Engineer: The target is a chorismate mutase from Pseudomonadota, with this sequence: MKTKLRKATFTASAAVLLGLMLAGNAQAHCDALDGPVITEARAALEAGDVTPLLKWVPAEDEAEIRRVFADVRDIRGEGEKVRKIADKHLFATLVKVHRASEGAPFTGIKPAGNIDPGLKAADAALSNGEIDQLIANITRKIETGIRERYDQAHNSLASADQSVKEGRHFVTDYVDYIHYVEAVHGAAGAGKHGH

The starting minibinder is: SSEEEIRRKRERLIRLMDELYEAFRKGDREEFKRIFREMLRILEELPYVKGSILYVFIMFGRQLFRESREWGRGEDEEDEEDEEALERIMRR

The predicted pose of the binder on its target:
Amino acid sequence: MKTKLRKATFTASAAVLLGLMLAGNAQAHCDALDGPVITEARAALEAGDVTPLLKWVPAEDEAEIRRVFADVRDIRGEGEKVRKIADKHLFATLVKVHRASEGAPFTGIKPAGNIDPGLKAADAALSNGEIDQLIANITRKIETGIRERYDQAHNSLASADQSVKEGRHFVTDYVDYIHYVEAVHGAAGAGKHGH
Amino acid sequence: SSEEEIRRKRERLIRLMDELYEAFRKGDREEFKRIFREMLRILEELPYVKGSILYVFIMFGRQLFRESREWGRGEDEEDEEDEEALERIMRR
């Protein structure tokens, strides 16, 4: 009974959680306080030019972005506390509209410093053209991740028949190995987002 | 003085706006509603000033409030009363 329930739960939960984590990390990267949307918004406010921000939103939402940008610019010089709140209004509006265009709800701006280093490297590769290094790094991580989990499961398999406790240890390692392989294989086969 | 009282209320609204955003980000709906109502009470006591710092805070608060209602997924009589109070303030 527990083994059957654990198998079903682990399989479904692992696949769903990993898929959500990967998709959520990519969305969080664009929407984070240190992400590209907000980084450009800060520069736009300093320059007084809303135009670079408009690519993040659909054409029908440009008027809202222009209005909020102007309102924030009018008051942001009145003190540091006012500036932080006013700028955050523009950031929140941009992120909200951008997420809505992708069918996602707005739940706040993601904190800085939590962006996956791999996603930062992906942005850097677009800027500096070093795509081969990014690919090599990701490939190495996948190889290491599979190999480590295989070794762990293979090692615990050797003792799995000695007791129920050792059998459960192996099952834990086996589930970790299989779910990791499933997640990587599924991600590698995922289609591109539409235009 | 009246001017100093307005200044104190403005400063309190600035702090409440920070707290409101943090409650929103955490998904703490009850804390959000509590803070939002306190902001509404203060705003009822102030003259309306379109194109001012108060207007920007009202627009930001309104945006957060509308998003917060979507998280609730249901009609809430308190939310409707709060929306009506905000609209009255904005029309002044």
């Amino acid at each position: 009974m527990k083994t059957k329930l654990r198998k079903a739960t682990f399989t479904a939960s692992a696949a769903v959680l990993l898929g959500l984590m990967l998709a959520g990390n990519a969305q969080a990267h664009c929407d984070a306080l240190d992400g590209p949307v907000i980084t450009e918004a800060r520069a736009a406010l300093e320059a007084g030019d809303v135009t670079p921000l408009l690519k993040w939103v659909p054409a029908e939402d440009e008027a809202e972005i222009r209005r909020v940008f102007a309102d924030v610019r009018d008051i942001r010089g009145e003190g540091e506390k006012v500036r932080k709140i006013a700028d955050k209004h523009l950031f929140a509006t941009l992120v909200k509209v951008h997420r809505a265009s992708e069918g996602a709800p707005f739940t706040g701006i993601k904190p800085a410093g939590n962006i996956d280093p791999g996603l930062k490297a992906a942005d850097a590769a677009l800027s500096n053209g070093e795509i081969d290094q990014l690919i090599a790094n990701i490939t190495r991580k996948i190889e290491t991740g599979i190999r480590e989990r295989y070794d762990q499961a293979h090692n615990s398999l050797a003792s799995a028949d000695q007791s129920v406790k050792e059998g459960r240890h192996f099952v834990t390692d086996y589930v970790d190995y299989i779910h990791y392989v499933e997640a990587v294989h599924g991600a590698a086969g995922a289609g591109k987002h539409g235009h | 003085s009246s001017e100093e009282e307005i200044r104190r209320k403005r400063e309190r609204l600035i702090r409440l706006m920070d707290e409101l955003y943090e409650a929103f980000r955490k998904g703490d709906r009850e804390e959000f509603k509590r803070i939002f109502r306190e902001m509404l009470r203060i705003l009822e006591e102030l003259p309306y000033v379109k194109g001012s710092i108060l207007y920007v805070f009202i627009m930001f608060g309104r945006q957060l409030f509308r998003e917060s209602r979507e998280w609730g997924r249901g009609e809430d009589e308190e939310d409707e009363e709060d929306e009506e109070a905000l609209e009255r303030i904005m029309r002044r």

Analyst: Every structure and binding outcome here is computed rather than measured.

Engineer: If we swap in D18F, does the binder hold the target any differently?

Analyst: Yes, its predicted hold weakens. In helix 1, Asp18 touches the target's Ile85. Phenylalanine also reaches target Lys81 and Lys84, but the binder's Ile14 loses Ile85. An acid may suit these positive neighbours better than a ring.

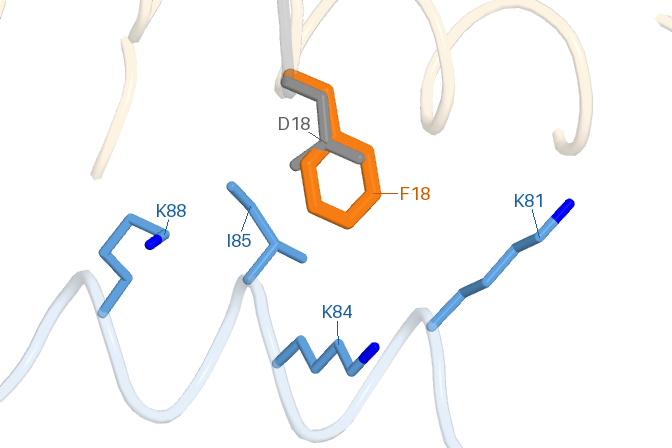
D18F near target Lys81, Lys84, Ile85 and Lys88, with the old side chain gray, the new one orange and target residues blue. These views use one predicted model apiece and draw its polar contacts as dashes; the text counts only contacts that most of the models share.

Engineer: Is Y55K favourable or unfavourable for binding?

Analyst: Favourable, in the prediction. Tyr55 in helix 3 only grazes the target's Asp71, whereas lysine lies against it and forms a salt bridge. That charge pairing probably explains the gain, and Y55K joins the reference, our best design so far.

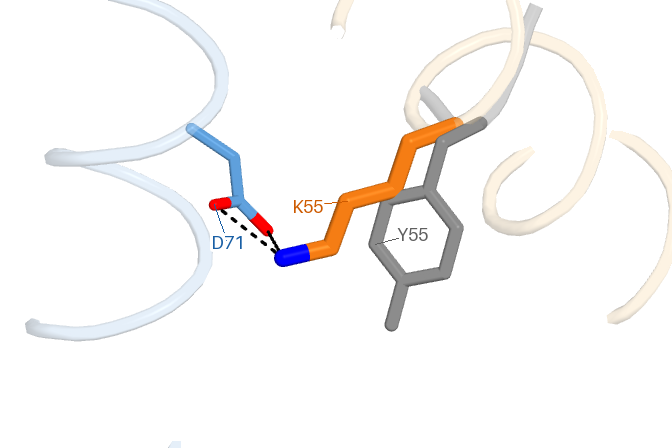
Y55K beside target Asp71.

Engineer: Do I14R and Q63E together leave binding unchanged?

Analyst: No, predicted binding falls sharply. In the reference, Ile14 rests against target Lys81 and Ile85, and Gln63 hydrogen-bonds to target Thr93. The variant cannot be placed reliably, so its contacts are unknown. Either new charge could be responsible, and we keep neither.

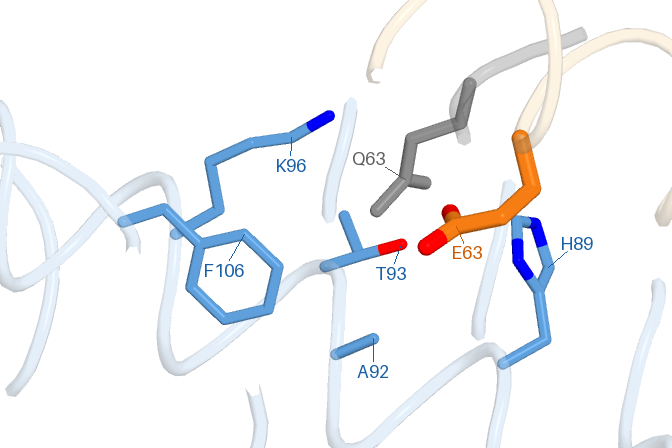
Q63E with target His89, Ala92, Thr93, Lys96 and Phe106.

Engineer: Does F60Q change the binder's grip?

Analyst: Yes, the modelled grip loosens. Phe60 in helix 3 spans the target's Lys88, His89 and Ala92, while glutamine keeps only His89. A broad nonpolar ring seems to cover this patch better than a flexible amide, so Phe60 stays.

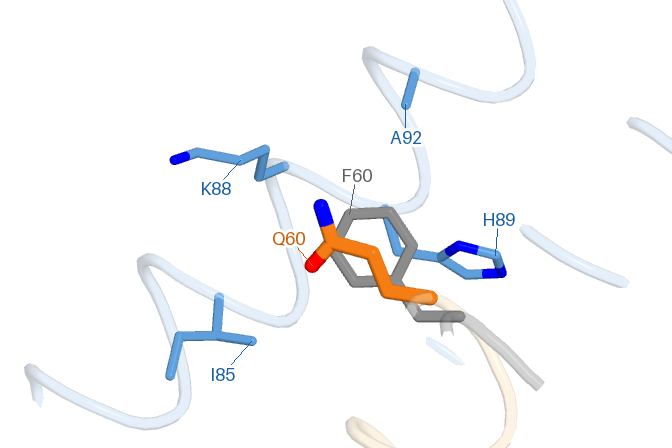
F60Q among target Ile85, Lys88, His89 and Ala92.

Engineer: Does E11S help or hurt?

Analyst: Neither; the prediction looks neutral. Serine gives up Glu11's salt bridge to target Lys81, while the binder's Asp18 gains one to target Lys88, perhaps compensating. The reference stands.

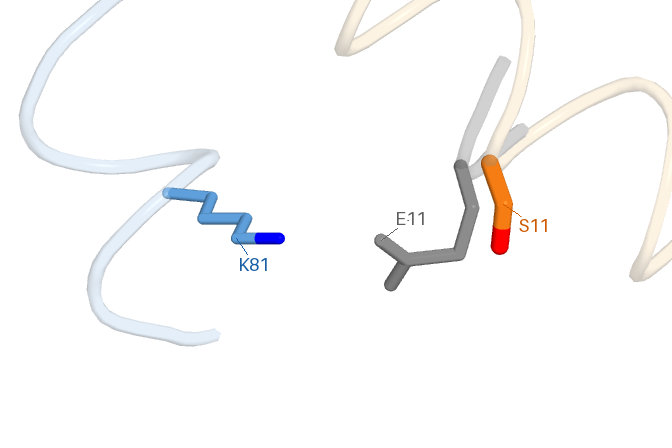
E11S near target Lys81.

Engineer: Is binding the same with F57I?

Analyst: No, computed binding goes up. Phe57 in helix 3 touches target Ile85, yet isoleucine finds no lasting partner, and other binder residues lose contacts too. The contacts don't explain this gain. F57I enters the reference.

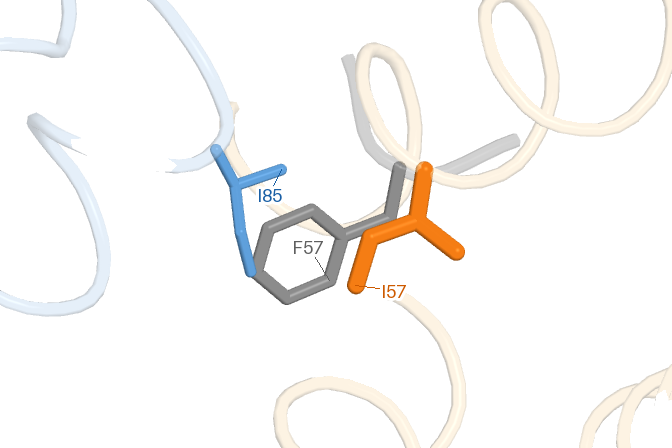
F57I near target Ile85.

Engineer: With R25E and S52T, does the binder hold on differently?

Analyst: Yes, it is predicted to lose some hold. Arg25 skims the target's Thr107, Ile109 and Pro111; glutamate skims only Ile109, and neighbouring binder Phe24 loses Thr107. Position 52 touches target Ile75 either way. That suggests trouble at the target's loop, though the pair leaves the cause open. Both are dropped.

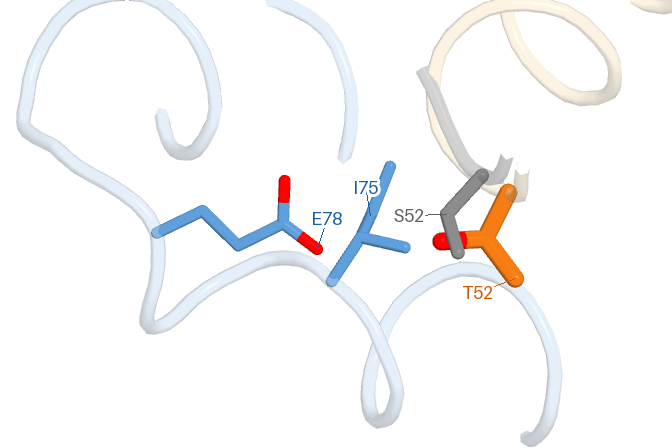
S52T near target Ile75 and Glu78.

Engineer: Are R15D and E67A favourable together?

Analyst: They are predicted to be. Arg15 has no steady partner, but aspartate bridges to target Lys81, and the binder's Asp18 gains a salt bridge to Lys84. Glu67 lies against target Lys96 and Phe106, while alanine just brushes Phe106. Turning a positive charge negative beside lysines plausibly helps, but neither edit is isolated. Both join the reference.

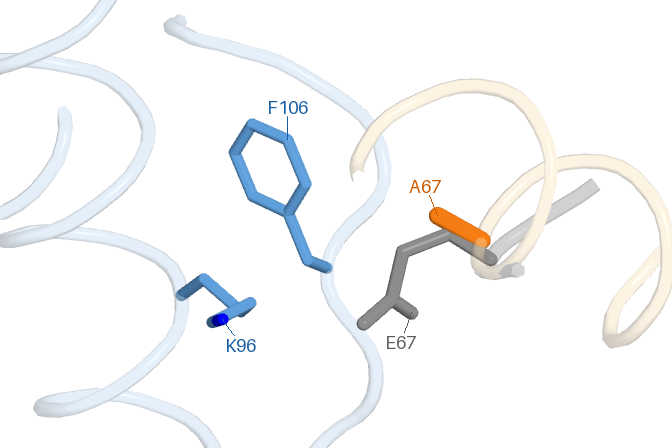
E67A near target Lys96 and Phe106.

Engineer: Does S52T alone leave binding unchanged?

Analyst: Yes, essentially unchanged in the model. Ser52 now hydrogen-bonds to target Asp74; threonine trades that for contact with Asp71 and Ile75. We keep serine. This points to R25E in the earlier pair, although the reference has since changed.

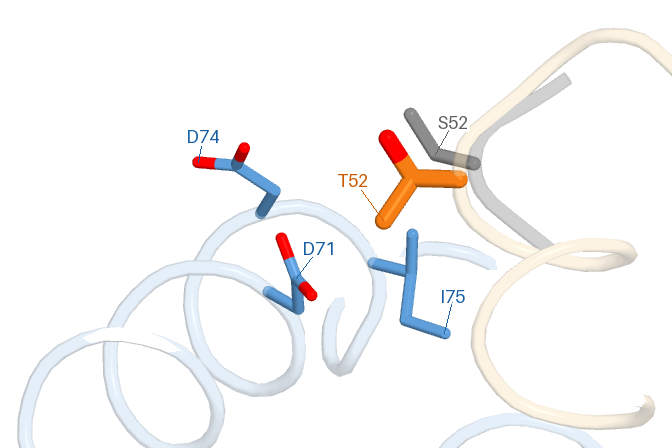
S52T beside target Asp71, Asp74 and Ile75.

Engineer: Does swapping in F24I alter the hold?

Analyst: Yes, the expected hold is weaker. Phe24 in helix 1 lies along the target loop at Phe106, Thr107 and Gly108, whereas isoleucine hardly reaches Thr107. It probably lacks the ring's length and flat face, so Phe24 remains.

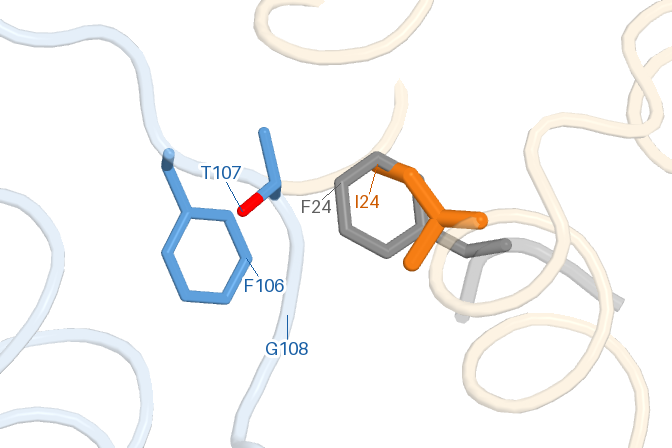
F24I by target Phe106, Thr107 and Gly108.

Engineer: Are I53G and F60V good or bad for binding?

Analyst: Strongly unfavourable, by prediction. Ile53 normally meets target Ile75 and Val82, and Phe60 covers Lys88, His89 and Ala92. With both shrunk, no dependable complex emerges. Lost nonpolar surface is a likely cause, and glycine can destabilize helices, but the edits' shares are unknown. Neither is kept.

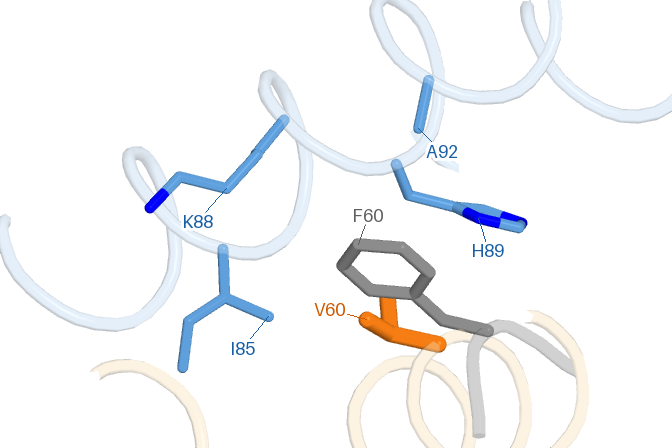
F60V among target Ile85, Lys88, His89 and Ala92.

Engineer: Do F24Y and Q63Y leave binding as it is?

Analyst: No, modelled binding drops steeply. Tyr24 adds a hydrogen bond to the backbone of target Phe106 but loses Thr107. Tyr63 touches target Thr93 and Lys96 but lacks Gln63's hydrogen bonds to His89 and Thr93. Losing those may matter, though either tyrosine could be at fault. The reference stays.

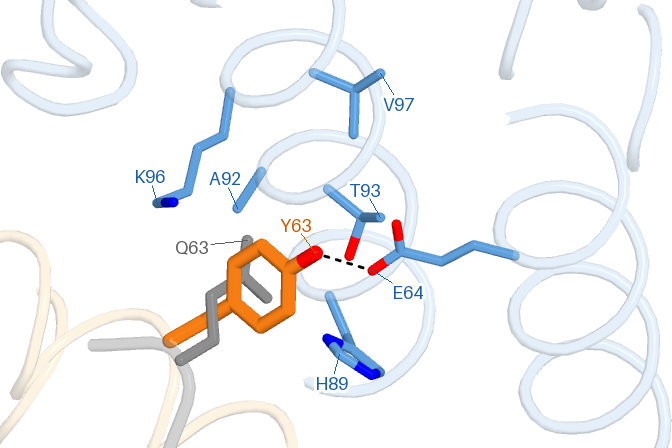
Q63Y with target Glu64, His89, Ala92, Thr93, Lys96 and Val97.

Engineer: Does the M59E variant hold on any differently?

Analyst: Not really; the prediction is about the same. Methionine and glutamate both make only glancing contact with target His89, so this helix 3 position seems peripheral. Met59 stays.

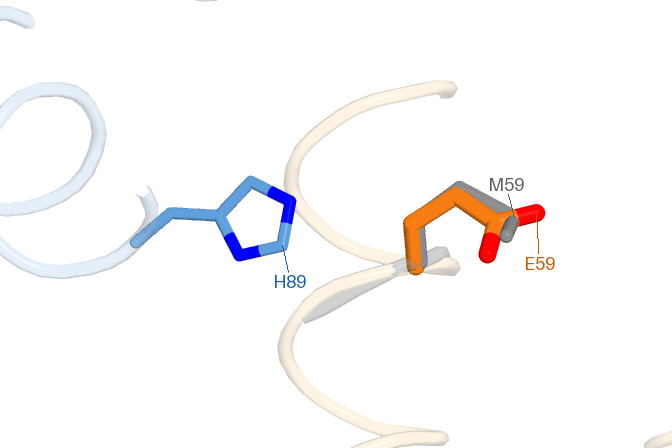
M59E near target His89.

Engineer: Is I53L favourable or unfavourable?

Analyst: Neither, as computed. Leucine keeps Ile53's contact with target Val82 and loses Ile75, while the binder's Ile14 picks up Val82. Similar nonpolar bulk appears sufficient, and we retain isoleucine.

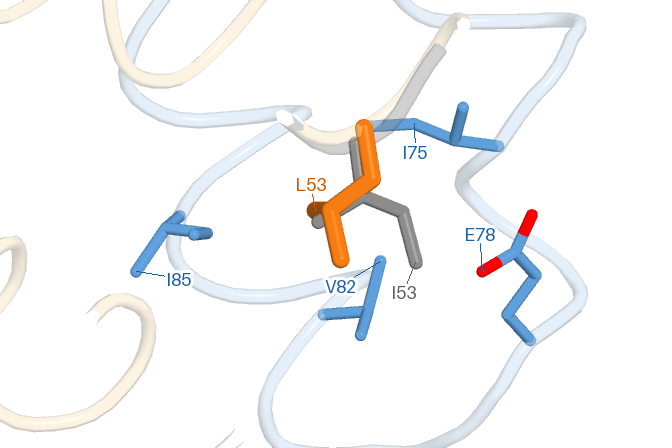
I53L among target Ile75, Glu78, Val82 and Ile85.

Engineer: Do D18E and S52T leave binding unchanged?

Analyst: Yes, predicted binding holds about level. Asp18 forms salt bridges with target Lys84 and Lys88, and glutamate keeps only Lys88. Thr52 preserves serine's hydrogen bond to target Asp74 this time, adding contact with Asp71 and Ile75. Both edits conserve the chemistry, which may explain the tolerance. Neither is adopted.

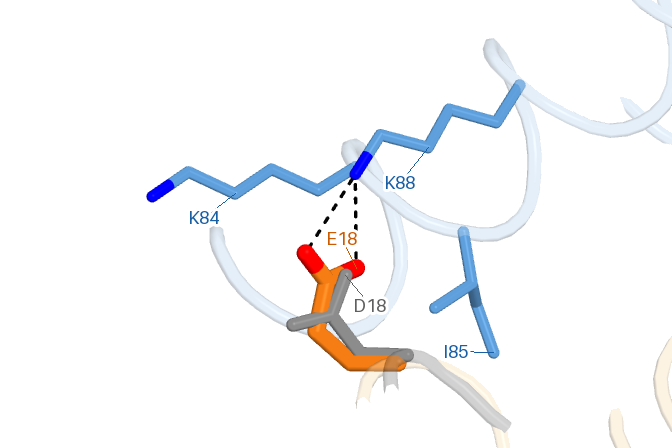
D18E near target Lys84, Ile85 and Lys88.

Engineer: Which design comes out best overall?

Analyst: The one carrying R15D, Y55K, F57I and E67A. Its interface is confidently modelled, and it is predicted to bind far better than the start.

Its sequence is: SSEEEIRRKRERLIDLMDELYEAFRKGDREEFKRIFREMLRILEELPYVKGSILKVIIMFGRQLFRASREWGRGEDEEDEEDEEALERIMRR

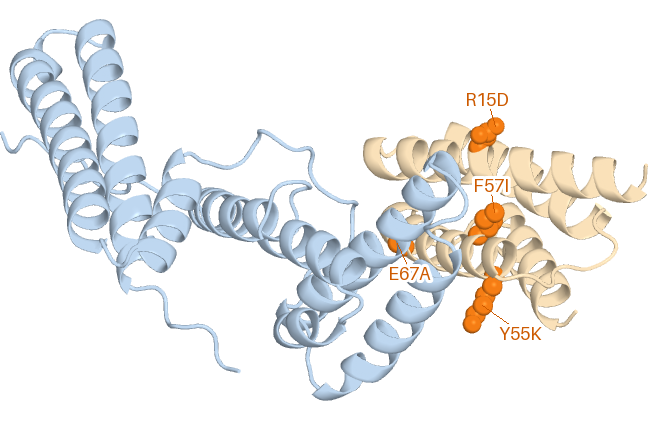
The final complex, with the target pale blue, the binder pale orange and side chains that differ from the start as orange spheres.

Engineer: So what does this target want from a binder?

Analyst: The predictions favour a nonpolar centre with matched charges around it. Binder Ile14, Met17 and, in this design, Ile57 gather around target Ile85. Isoleucine or leucine at 53 meets Val82. Phe60 covers Lys88, His89 and Ala92, and Phe24 lies along the Phe106 loop, where the binder's Tyr21 hydrogen-bonds to the backbone of Ile109.

Around that centre, they favour acids at binder positions 15 and 18 facing the target's Lys81, Lys84 and Lys88, and lysine at 55 facing Asp71. A small hydroxyl side chain at 52 can bond to target Asp74, and glutamine at 63 to His89 and Thr93.

They argue against smaller replacements for Phe24 or Phe60, and against phenylalanine at 18 or 57. Arg14, Glu25, Gly53, Tyr24 and replacements for Gln63 also warrant caution, though each appears only within a pair of edits.